Biochemist: A tryptophan stands out in this site on the halobacterial output domain-containing protein from Haladaptatus. The target sequence, possibly a single domain, is: MNNQSNMGKSERAICQFEGNDRPSETVLEAVATVEETEPWNLQPPLYGSLDPDALDSLLMSETPPEQVAFAYLGHDVTVGCDGHVIVE

The starting nanobody is: QVQLQESGGGLVQAGGSLRLSCAASGTISGFILRGWYRQAPGKERELVAGITNGGRTYYADSVKSRFTISRDNAKNTVYLQMNSLKPEDTAVYYCAALDFGYDNTRYWGQGTQVTVSS

This is the structural model for those sequences.
Amino acid sequence: MNNQSNMGKSERAICQFEGNDRPSETVLEAVATVEETEPWNLQPPLYGSLDPDALDSLLMSETPPEQVAFAYLGHDVTVGCDGHVIVE
Amino acid sequence: QVQLQESGGGLVQAGGSLRLSCAASGTISGFILRGWYRQAPGKERELVAGITNGGRTYYADSVKSRFTISRDNAKNTVYLQMNSLKPEDTAVYYCAALDFGYDNTRYWGQGTQVTVSS
């Protein structure tokens, strides 16, 4: 049995961030939707909860984690390496 | 660090078209909305159209289907194509670049007058 992380991961067939958006932009869009406002009106800015450049570098790296979870504006936010965002 | 320069405003008859341009000097990175606000005399400044670094676009309801925002990354320039102009579109149009990930920093151009006559 070869449990090698890259070949045997059917749940994560190709884990590269989808689309043109950076992970942090995708998070801000998702949170803004839940807050019923525009991303540029969110207060406080994301930086106070999580460094947006660090999030982007992590999820856009050669070997990203499958997901990152953090709190922002009272929400539990999960963003996957495939670009999926859950705001709870 | 970022400077914005608008061009393309002027006087146009109702039903006509104008194209505004906004060139940015310097590198714009991070979580930036590039776009256009406008302000008519006695009114608050309102967002007209914007485009994010990721390419998502936003339009005020009053201009949807008539205005189109686009960008040319090689020229670091954003364009607003304004069709079917109406007298109520008369305003000073400001190019904008807004940071909404770090600290809500806002960069503004000097403004360009658009006047739509009947």
């Amino acid at each position: 049995m070869n449990n090698q992380s890259n070949m045997g991961k059917s749940e994560r067939a190709i884990c590269q961030f989808e689309g043109n958006d950076r992970p942090s932009e995708t998070v801000l869009e998702a949170v803004a939707t839940v807050e019923e406002t525009e991303p540029w009106n969110l207060q406080p800015p994301l930086y106070g909860s999580l460094d947006p450049d660090a999030l982007d570098s992590l999820l856009m790296s050669e070997t990203p984690p499958e997901q990152v979870a953090f709190a922002y504006l009272g929400h539990d936010v999960t963003v996957g390496c495939d670009g999926h965002v859950i705001v709870e | 660090q970022v400077q914005l320069q608008e061009s393309g405003g002027g006087l146009v008859q109702a039903g006509g078209s104008l194209r505004l341009s906004c060139a940015a000097s310097g590198t714009i990175s991070g979580f930036i909305l590039r776009g256009w606000y406008r302000q008519a005399p006695g009114k608050e400044r309102e967002l007209v159209a914007g485009i994010t670094n990721g390419g998502r676009t936003y339009y005020a309801d009053s201009v949807k289907s008539r205005f189109t925002i686009s960008r040319d990354n090689a020229k670091n320039t954003v364009y607003l194509q304004m069709n079917s102009l109406k007298p109520e579109d008369t305003a000073v149009y400001y190019c904008a670049a807004l940071d909404f990930g770090y600290d809500n920093t806002r960069y503004w151009g000097q403004g360009t007058q658009v006047t739509v006559s009947s």

How does it meet that tryptophan?

Structural biologist: Numbering each chain sequentially, without an antibody scheme, binder Leu33, Leu47, Tyr58, Leu98 and Phe100 gather around target Trp40. All structures and binding effects here are calculated, and would take experiments to confirm.

Biochemist: What comes of changing the binder's arginine 56 to asparagine in CDR2, with phenylalanine 100 to serine in CDR3?

Structural biologist: Computed binding goes down sharply. Arg56 starts out salt-bridged to target Glu29, while Phe100 rests against target Leu28, Pro39 and Trp40. The candidate cannot be placed reliably, and either the lost charge or the lost ring could be responsible.

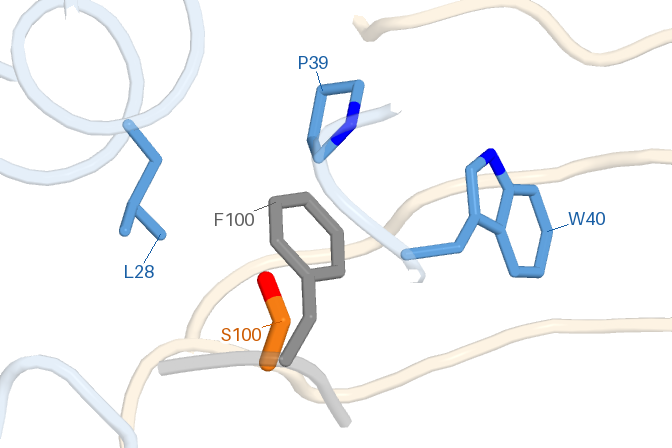
Phenylalanine 100 to serine, with the old side chain gray, the new one orange, and target Leu28, Pro39 and Trp40 blue. Only one of the repeated predictions is pictured each time, with dashes for its possible hydrogen bonds; only those that persist from model to model count as bonds in the text.

Biochemist: And asparagine 104 to tyrosine, in CDR3?

Structural biologist: That candidate is a poorer predicted binder. Asn104 only grazes target Gln43, and with no dependable model of the tyrosine, the contacts leave the decline unexplained.

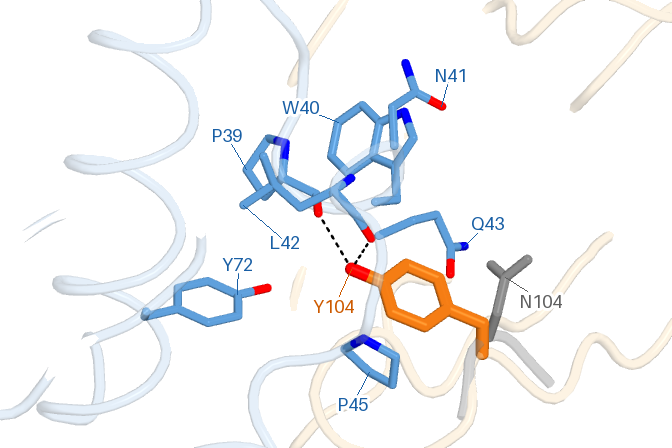
Asparagine 104 to tyrosine, near target Trp40, Gln43 and Pro45.

Biochemist: What about phenylalanine 100 to tyrosine?

Structural biologist: Predicted affinity is about the same. Either ring covers target Leu28, Pro39 and Trp40. The added hydroxyl finds no partner, and binder Gly54 loses its backbone hydrogen bond to target Glu25. Phenylalanine stays.

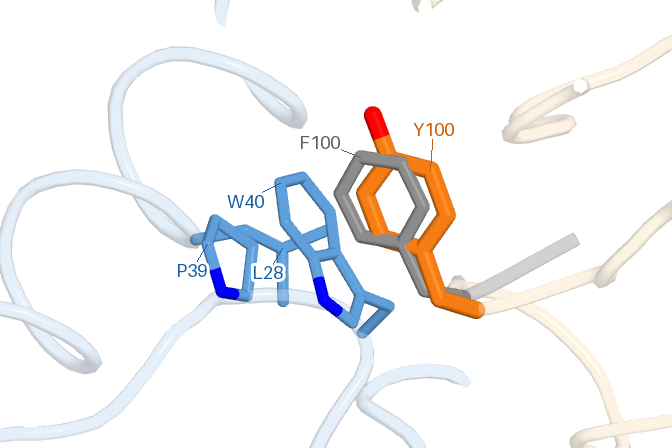
Phenylalanine 100 to tyrosine, beside target Leu28, Pro39 and Trp40.

Biochemist: How does arginine 56 to asparagine fare alone?

Structural biologist: It is predicted to impair binding. The new arrangement is uncertain, but a short, neutral amide cannot reproduce the salt bridge to target Glu29. The decline is smaller than with the paired edit, suggesting that Ser100 does harm of its own.

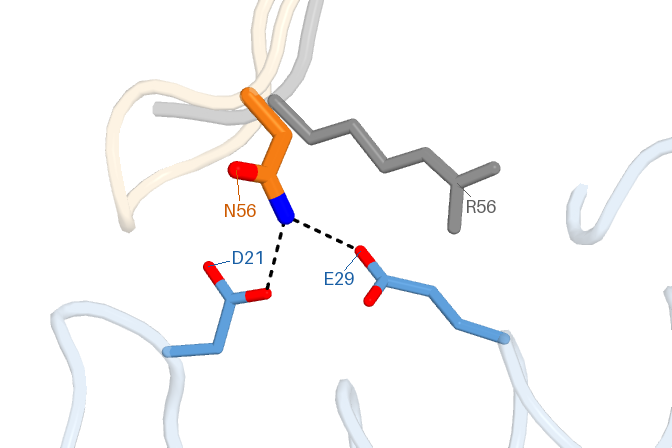
Arginine 56 to asparagine, with target Asp21 and Glu29.

Biochemist: Suppose we combine phenylalanine 31 to asparagine in CDR1 with asparagine 53 to glycine in CDR2?

Structural biologist: Computed binding goes up, and both edits enter the working design. Position 31 trades packing against target Glu25 and Leu28 for a hydrogen bond to target Ser24. Position 53 just brushes Glu25 either way, and binder Tyr102 loses a hydrogen bond to the backbone of target Asp53. A small polar group may suit this helix, but neither edit can be credited separately.

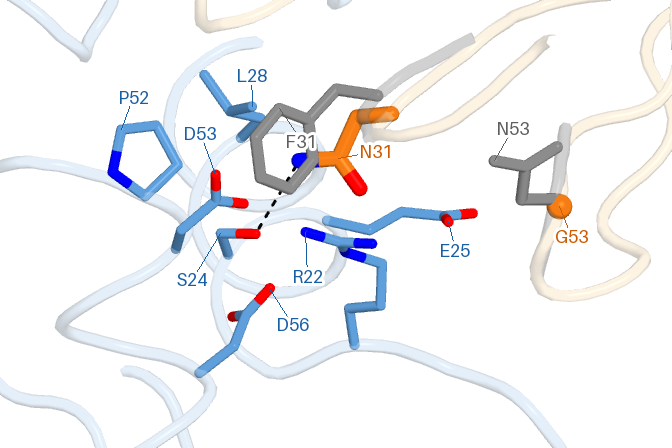
Phenylalanine 31 to asparagine and asparagine 53 to glycine, around target Ser24, Glu25 and Leu28.

Biochemist: What does tyrosine 102 to phenylalanine do in CDR3?

Structural biologist: Predicted affinity decreases greatly. In the working design, Tyr102 lies against target Tyr47 and Pro52, while phenylalanine yields no trustworthy placement. The hydroxyl may matter near target Asp51 and Asp53, although the working design's contacts don't establish that.

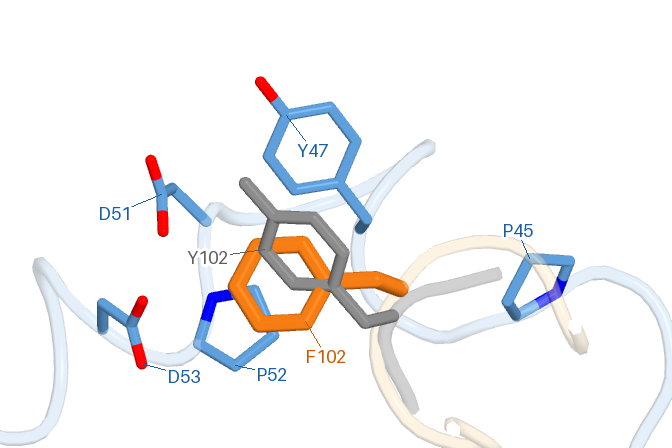
Tyrosine 102 to phenylalanine, among target Tyr47, Asp51, Pro52 and Asp53.

Biochemist: And tyrosine 102 to arginine?

Structural biologist: This is a better predicted binder, so Arg102 is carried forward. It keeps contact with target Tyr47, gives up Pro52 and forms a salt bridge with Asp53. A long side chain with a positive tip plausibly suits an aromatic surface bordered by acids.

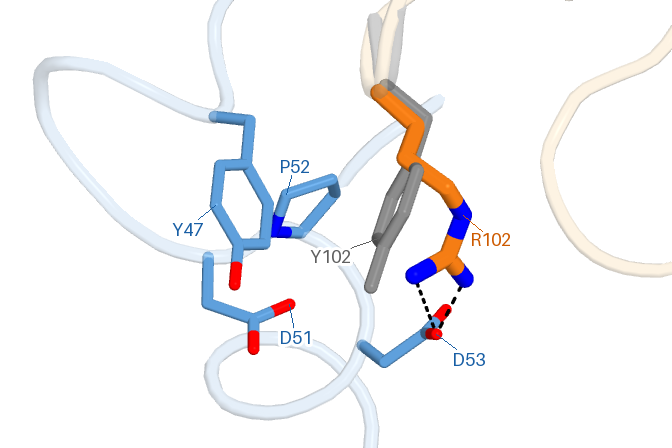
Tyrosine 102 to arginine, with target Tyr47, Asp51, Pro52 and Asp53.

Biochemist: How about phenylalanine 100 to isoleucine?

Structural biologist: Computed binding goes down steeply. Phe100 now spans target Glu25, Leu28, Pro39 and Trp40, and the isoleucine candidate has no reliable bound structure. Hydrophobicity alone seems insufficient, perhaps because a branched side chain cannot cover what a flat ring does.

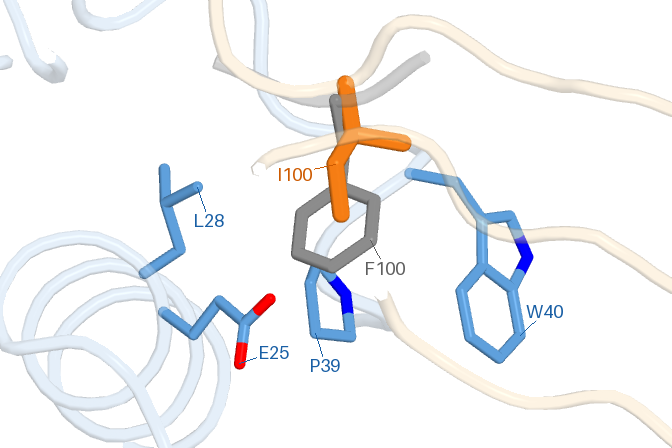
Phenylalanine 100 to isoleucine, beside target Glu25, Leu28, Pro39 and Trp40.

Biochemist: What does asparagine 104 to tyrosine do in the present working design?

Structural biologist: Here it is predicted to improve binding, and it is kept. By now Asn104 touches target Pro45 and hydrogen-bonds to Gln43 and the Leu42 backbone. Tyrosine retains the backbone bond and lies against target Trp40, Gln43 and Pro45, while binder Arg56 stops packing against target Glu29. Given this edit's earlier result, the intervening edits may have seated the loop so that a ring fits.

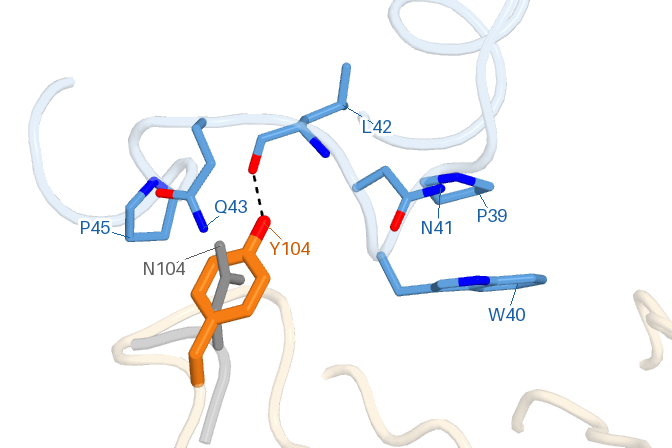
Asparagine 104 to tyrosine, with target Trp40, Leu42, Gln43 and Pro45.

Biochemist: What if we revert arginine 102 to tyrosine?

Structural biologist: That gives a much poorer predicted binder. Arg102 now has salt bridges to target Asp51 and Asp53. Tyrosine hydrogen-bonds to those acids and contacts target Tyr47 and Pro52, yet these neutral interactions apparently cannot replace the charge.

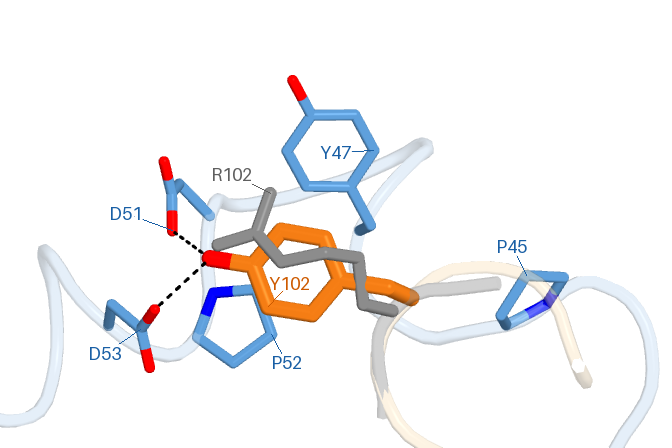
Arginine 102 to tyrosine, near target Tyr47, Asp51, Pro52 and Asp53.

Biochemist: In CDR1, what follows from glycine 30 to glutamine?

Structural biologist: Predicted affinity decreases markedly. Gly30 makes only glancing contact with target Arg22, and glutamine's position is unclear. There may be little room, or the loop may need glycine's flexibility.

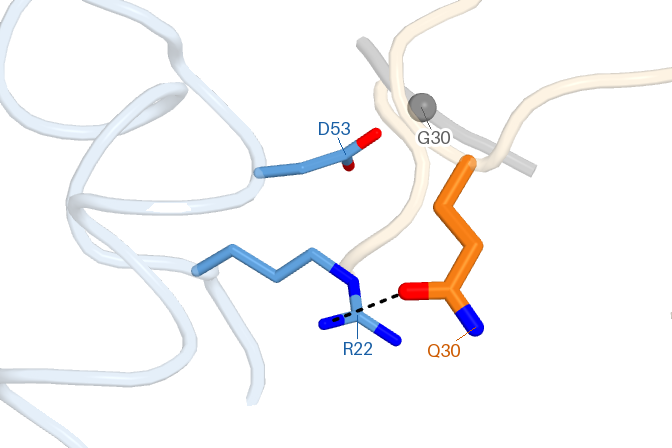
Glycine 30 to glutamine, with target Arg22 and Asp53.

Biochemist: And glycine 30 to arginine?

Structural biologist: It is predicted to impair binding severely. Where glycine skims target Arg22, arginine presses against it, bringing positive charges together. Repulsion probably contributes, but neutral glutamine also does badly, so added bulk or the loss of glycine may be the shared problem.

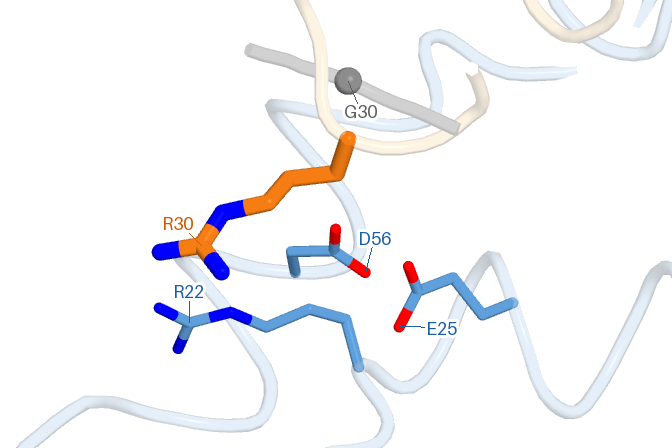
Glycine 30 to arginine, near target Arg22, Glu25 and Asp56.

Biochemist: What about arginine 56 to leucine together with tyrosine 104 to glutamine?

Structural biologist: Computed binding is essentially level, and neither is adopted. Arg56 now pairs with target Glu38 and leans on Pro39 and Trp40; leucine preserves only the packing. Gln104 reduces tyrosine's contacts to light touches and drops the bond to target Leu42. These losses don't explain the even result, and the edits could be offsetting each other.

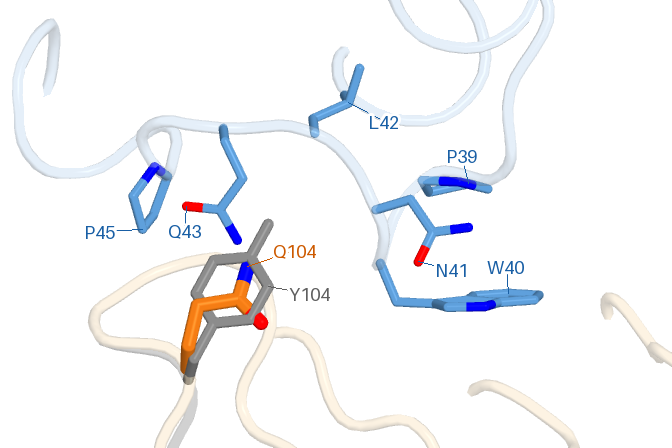
Tyrosine 104 to glutamine, beside target Trp40, Leu42, Gln43 and Pro45.

Biochemist: How does glycine 54 to proline fare in CDR2?

Structural biologist: Predicted affinity hardly moves, so glycine remains. Proline replaces the backbone hydrogen bond to target Glu25 with packing against Asp21 and Glu25, and binder Thr52 also loses its bond to Glu25. Proline has no backbone NH to donate, but its ring may compensate.

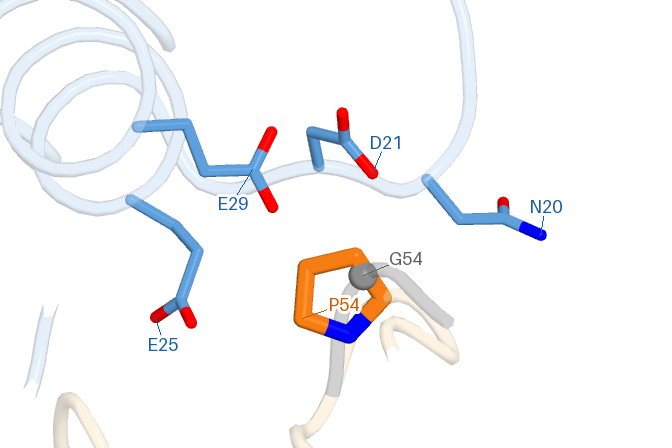
Glycine 54 to proline, with target Asn20, Asp21, Glu25 and Glu29.

Biochemist: And threonine 52 to proline in CDR2, with phenylalanine 100 to tyrosine?

Structural biologist: Predicted affinity increases, and both join the working design. Pro52 stays against target Trp40 but lacks threonine's hydrogen bond to target Glu25. Tyr100 now bonds to that glutamate while preserving the ring's packing. Elsewhere, binder Tyr104 gains a hydrogen bond to the Trp40 backbone, and binder Arg56 loses its salt bridge to target Glu38. Tyrosine alone makes little difference in the starting design, so proline may free Glu25 for it, though neither edit is isolated in this background.

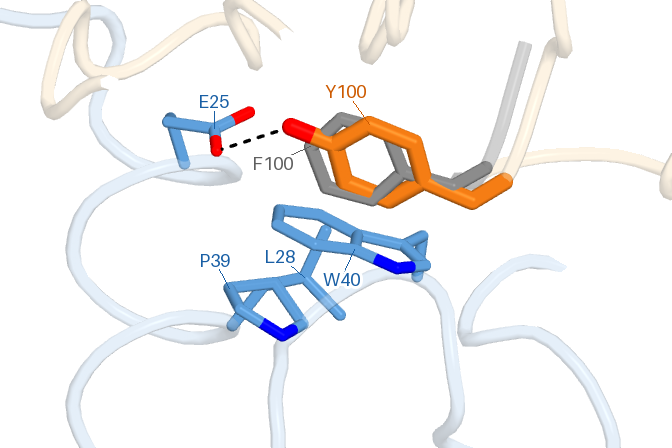
Phenylalanine 100 to tyrosine, among target Glu25, Leu28, Pro39 and Trp40.

Biochemist: What happens with arginine 102 to lysine?

Structural biologist: It is a comparable predicted binder, and arginine stays. Lysine holds on to target Tyr47 and the Asp53 salt bridge, loses the bridge to Asp51, and adds packing against target Pro52 and Asp53. Positive charge seems more important than which group carries it.

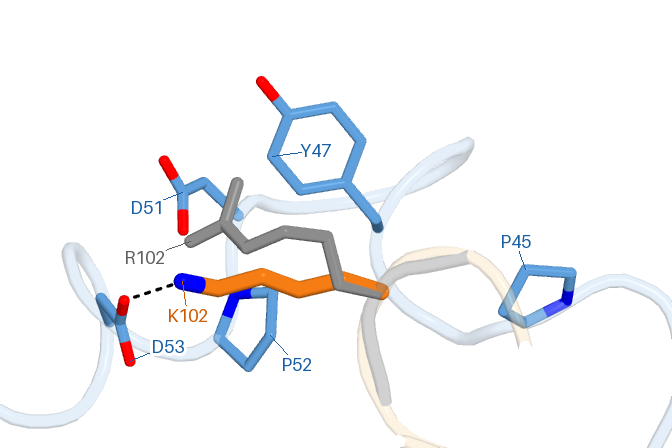
Arginine 102 to lysine, beside target Tyr47, Asp51, Pro52 and Asp53.

Biochemist: And glycine 53 to serine?

Structural biologist: Computed binding is roughly unchanged. Serine rests against target Glu25, which glycine scarcely reaches, but the added contact brings no evident benefit, and the edit is not retained.

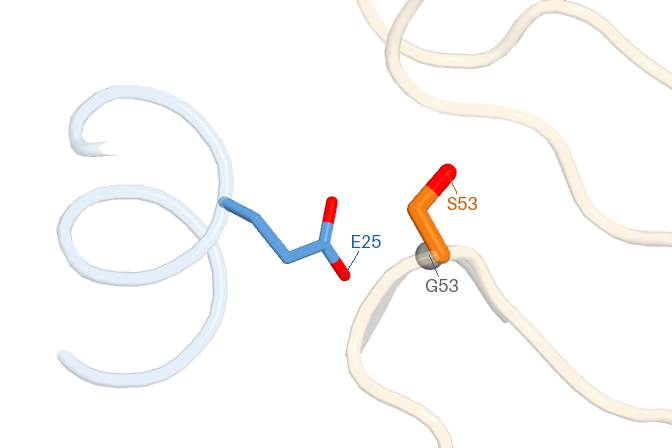
Glycine 53 to serine, next to target Glu25.

Biochemist: Which candidate comes out best overall?

Structural biologist: The working design carrying Asn31, Pro52, Gly53, Tyr100, Arg102 and Tyr104. It is a far better predicted binder than the start, with a confidently modelled interface. Its sequence is: QVQLQESGGGLVQAGGSLRLSCAASGTISGNILRGWYRQAPGKERELVAGIPGGGRTYYADSVKSRFTISRDNAKNTVYLQMNSLKPEDTAVYYCAALDYGRDYTRYWGQGTQVTVSS

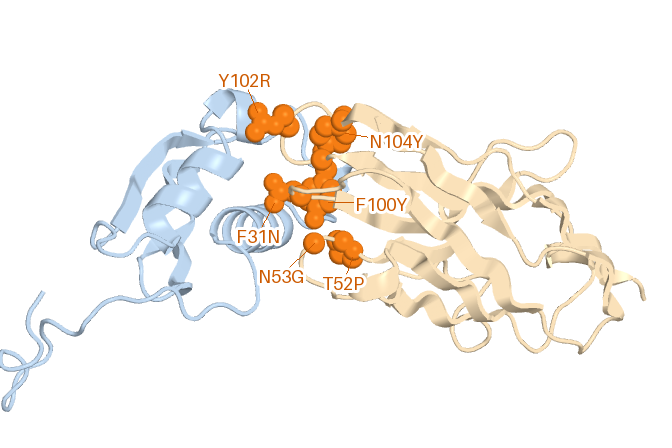
The whole final complex, with the target pale blue, the binder pale orange, and side chains that differ from the start as orange spheres.

Biochemist: So what does this target want from a binder?

Structural biologist: The predictions favor surrounding target Trp40 with nonpolar and aromatic side chains, here binder Leu33, Pro52, Tyr58, Tyr100 and Tyr104. Position 100 does best with an aromatic ring, while tyrosine's value at 104 depends on the rest of the design. They also favor a long, positive side chain at 102, lying along target Tyr47 and reaching the acidic patch at Asp51 and Asp53.

Hydrogen bonds complete the modelled interface. Binder Asn31, Tyr100 and the Gly54 backbone engage target Glu25, and binder Gly101 pairs backbone to backbone with target Leu46 and Tyr47. Glycine is favored at 30, where its backbone bonds to target Arg22. The predictions argue against large side chains there, serine or isoleucine at 100, a neutral ring at 102 and, at least in the starting design, asparagine at 56.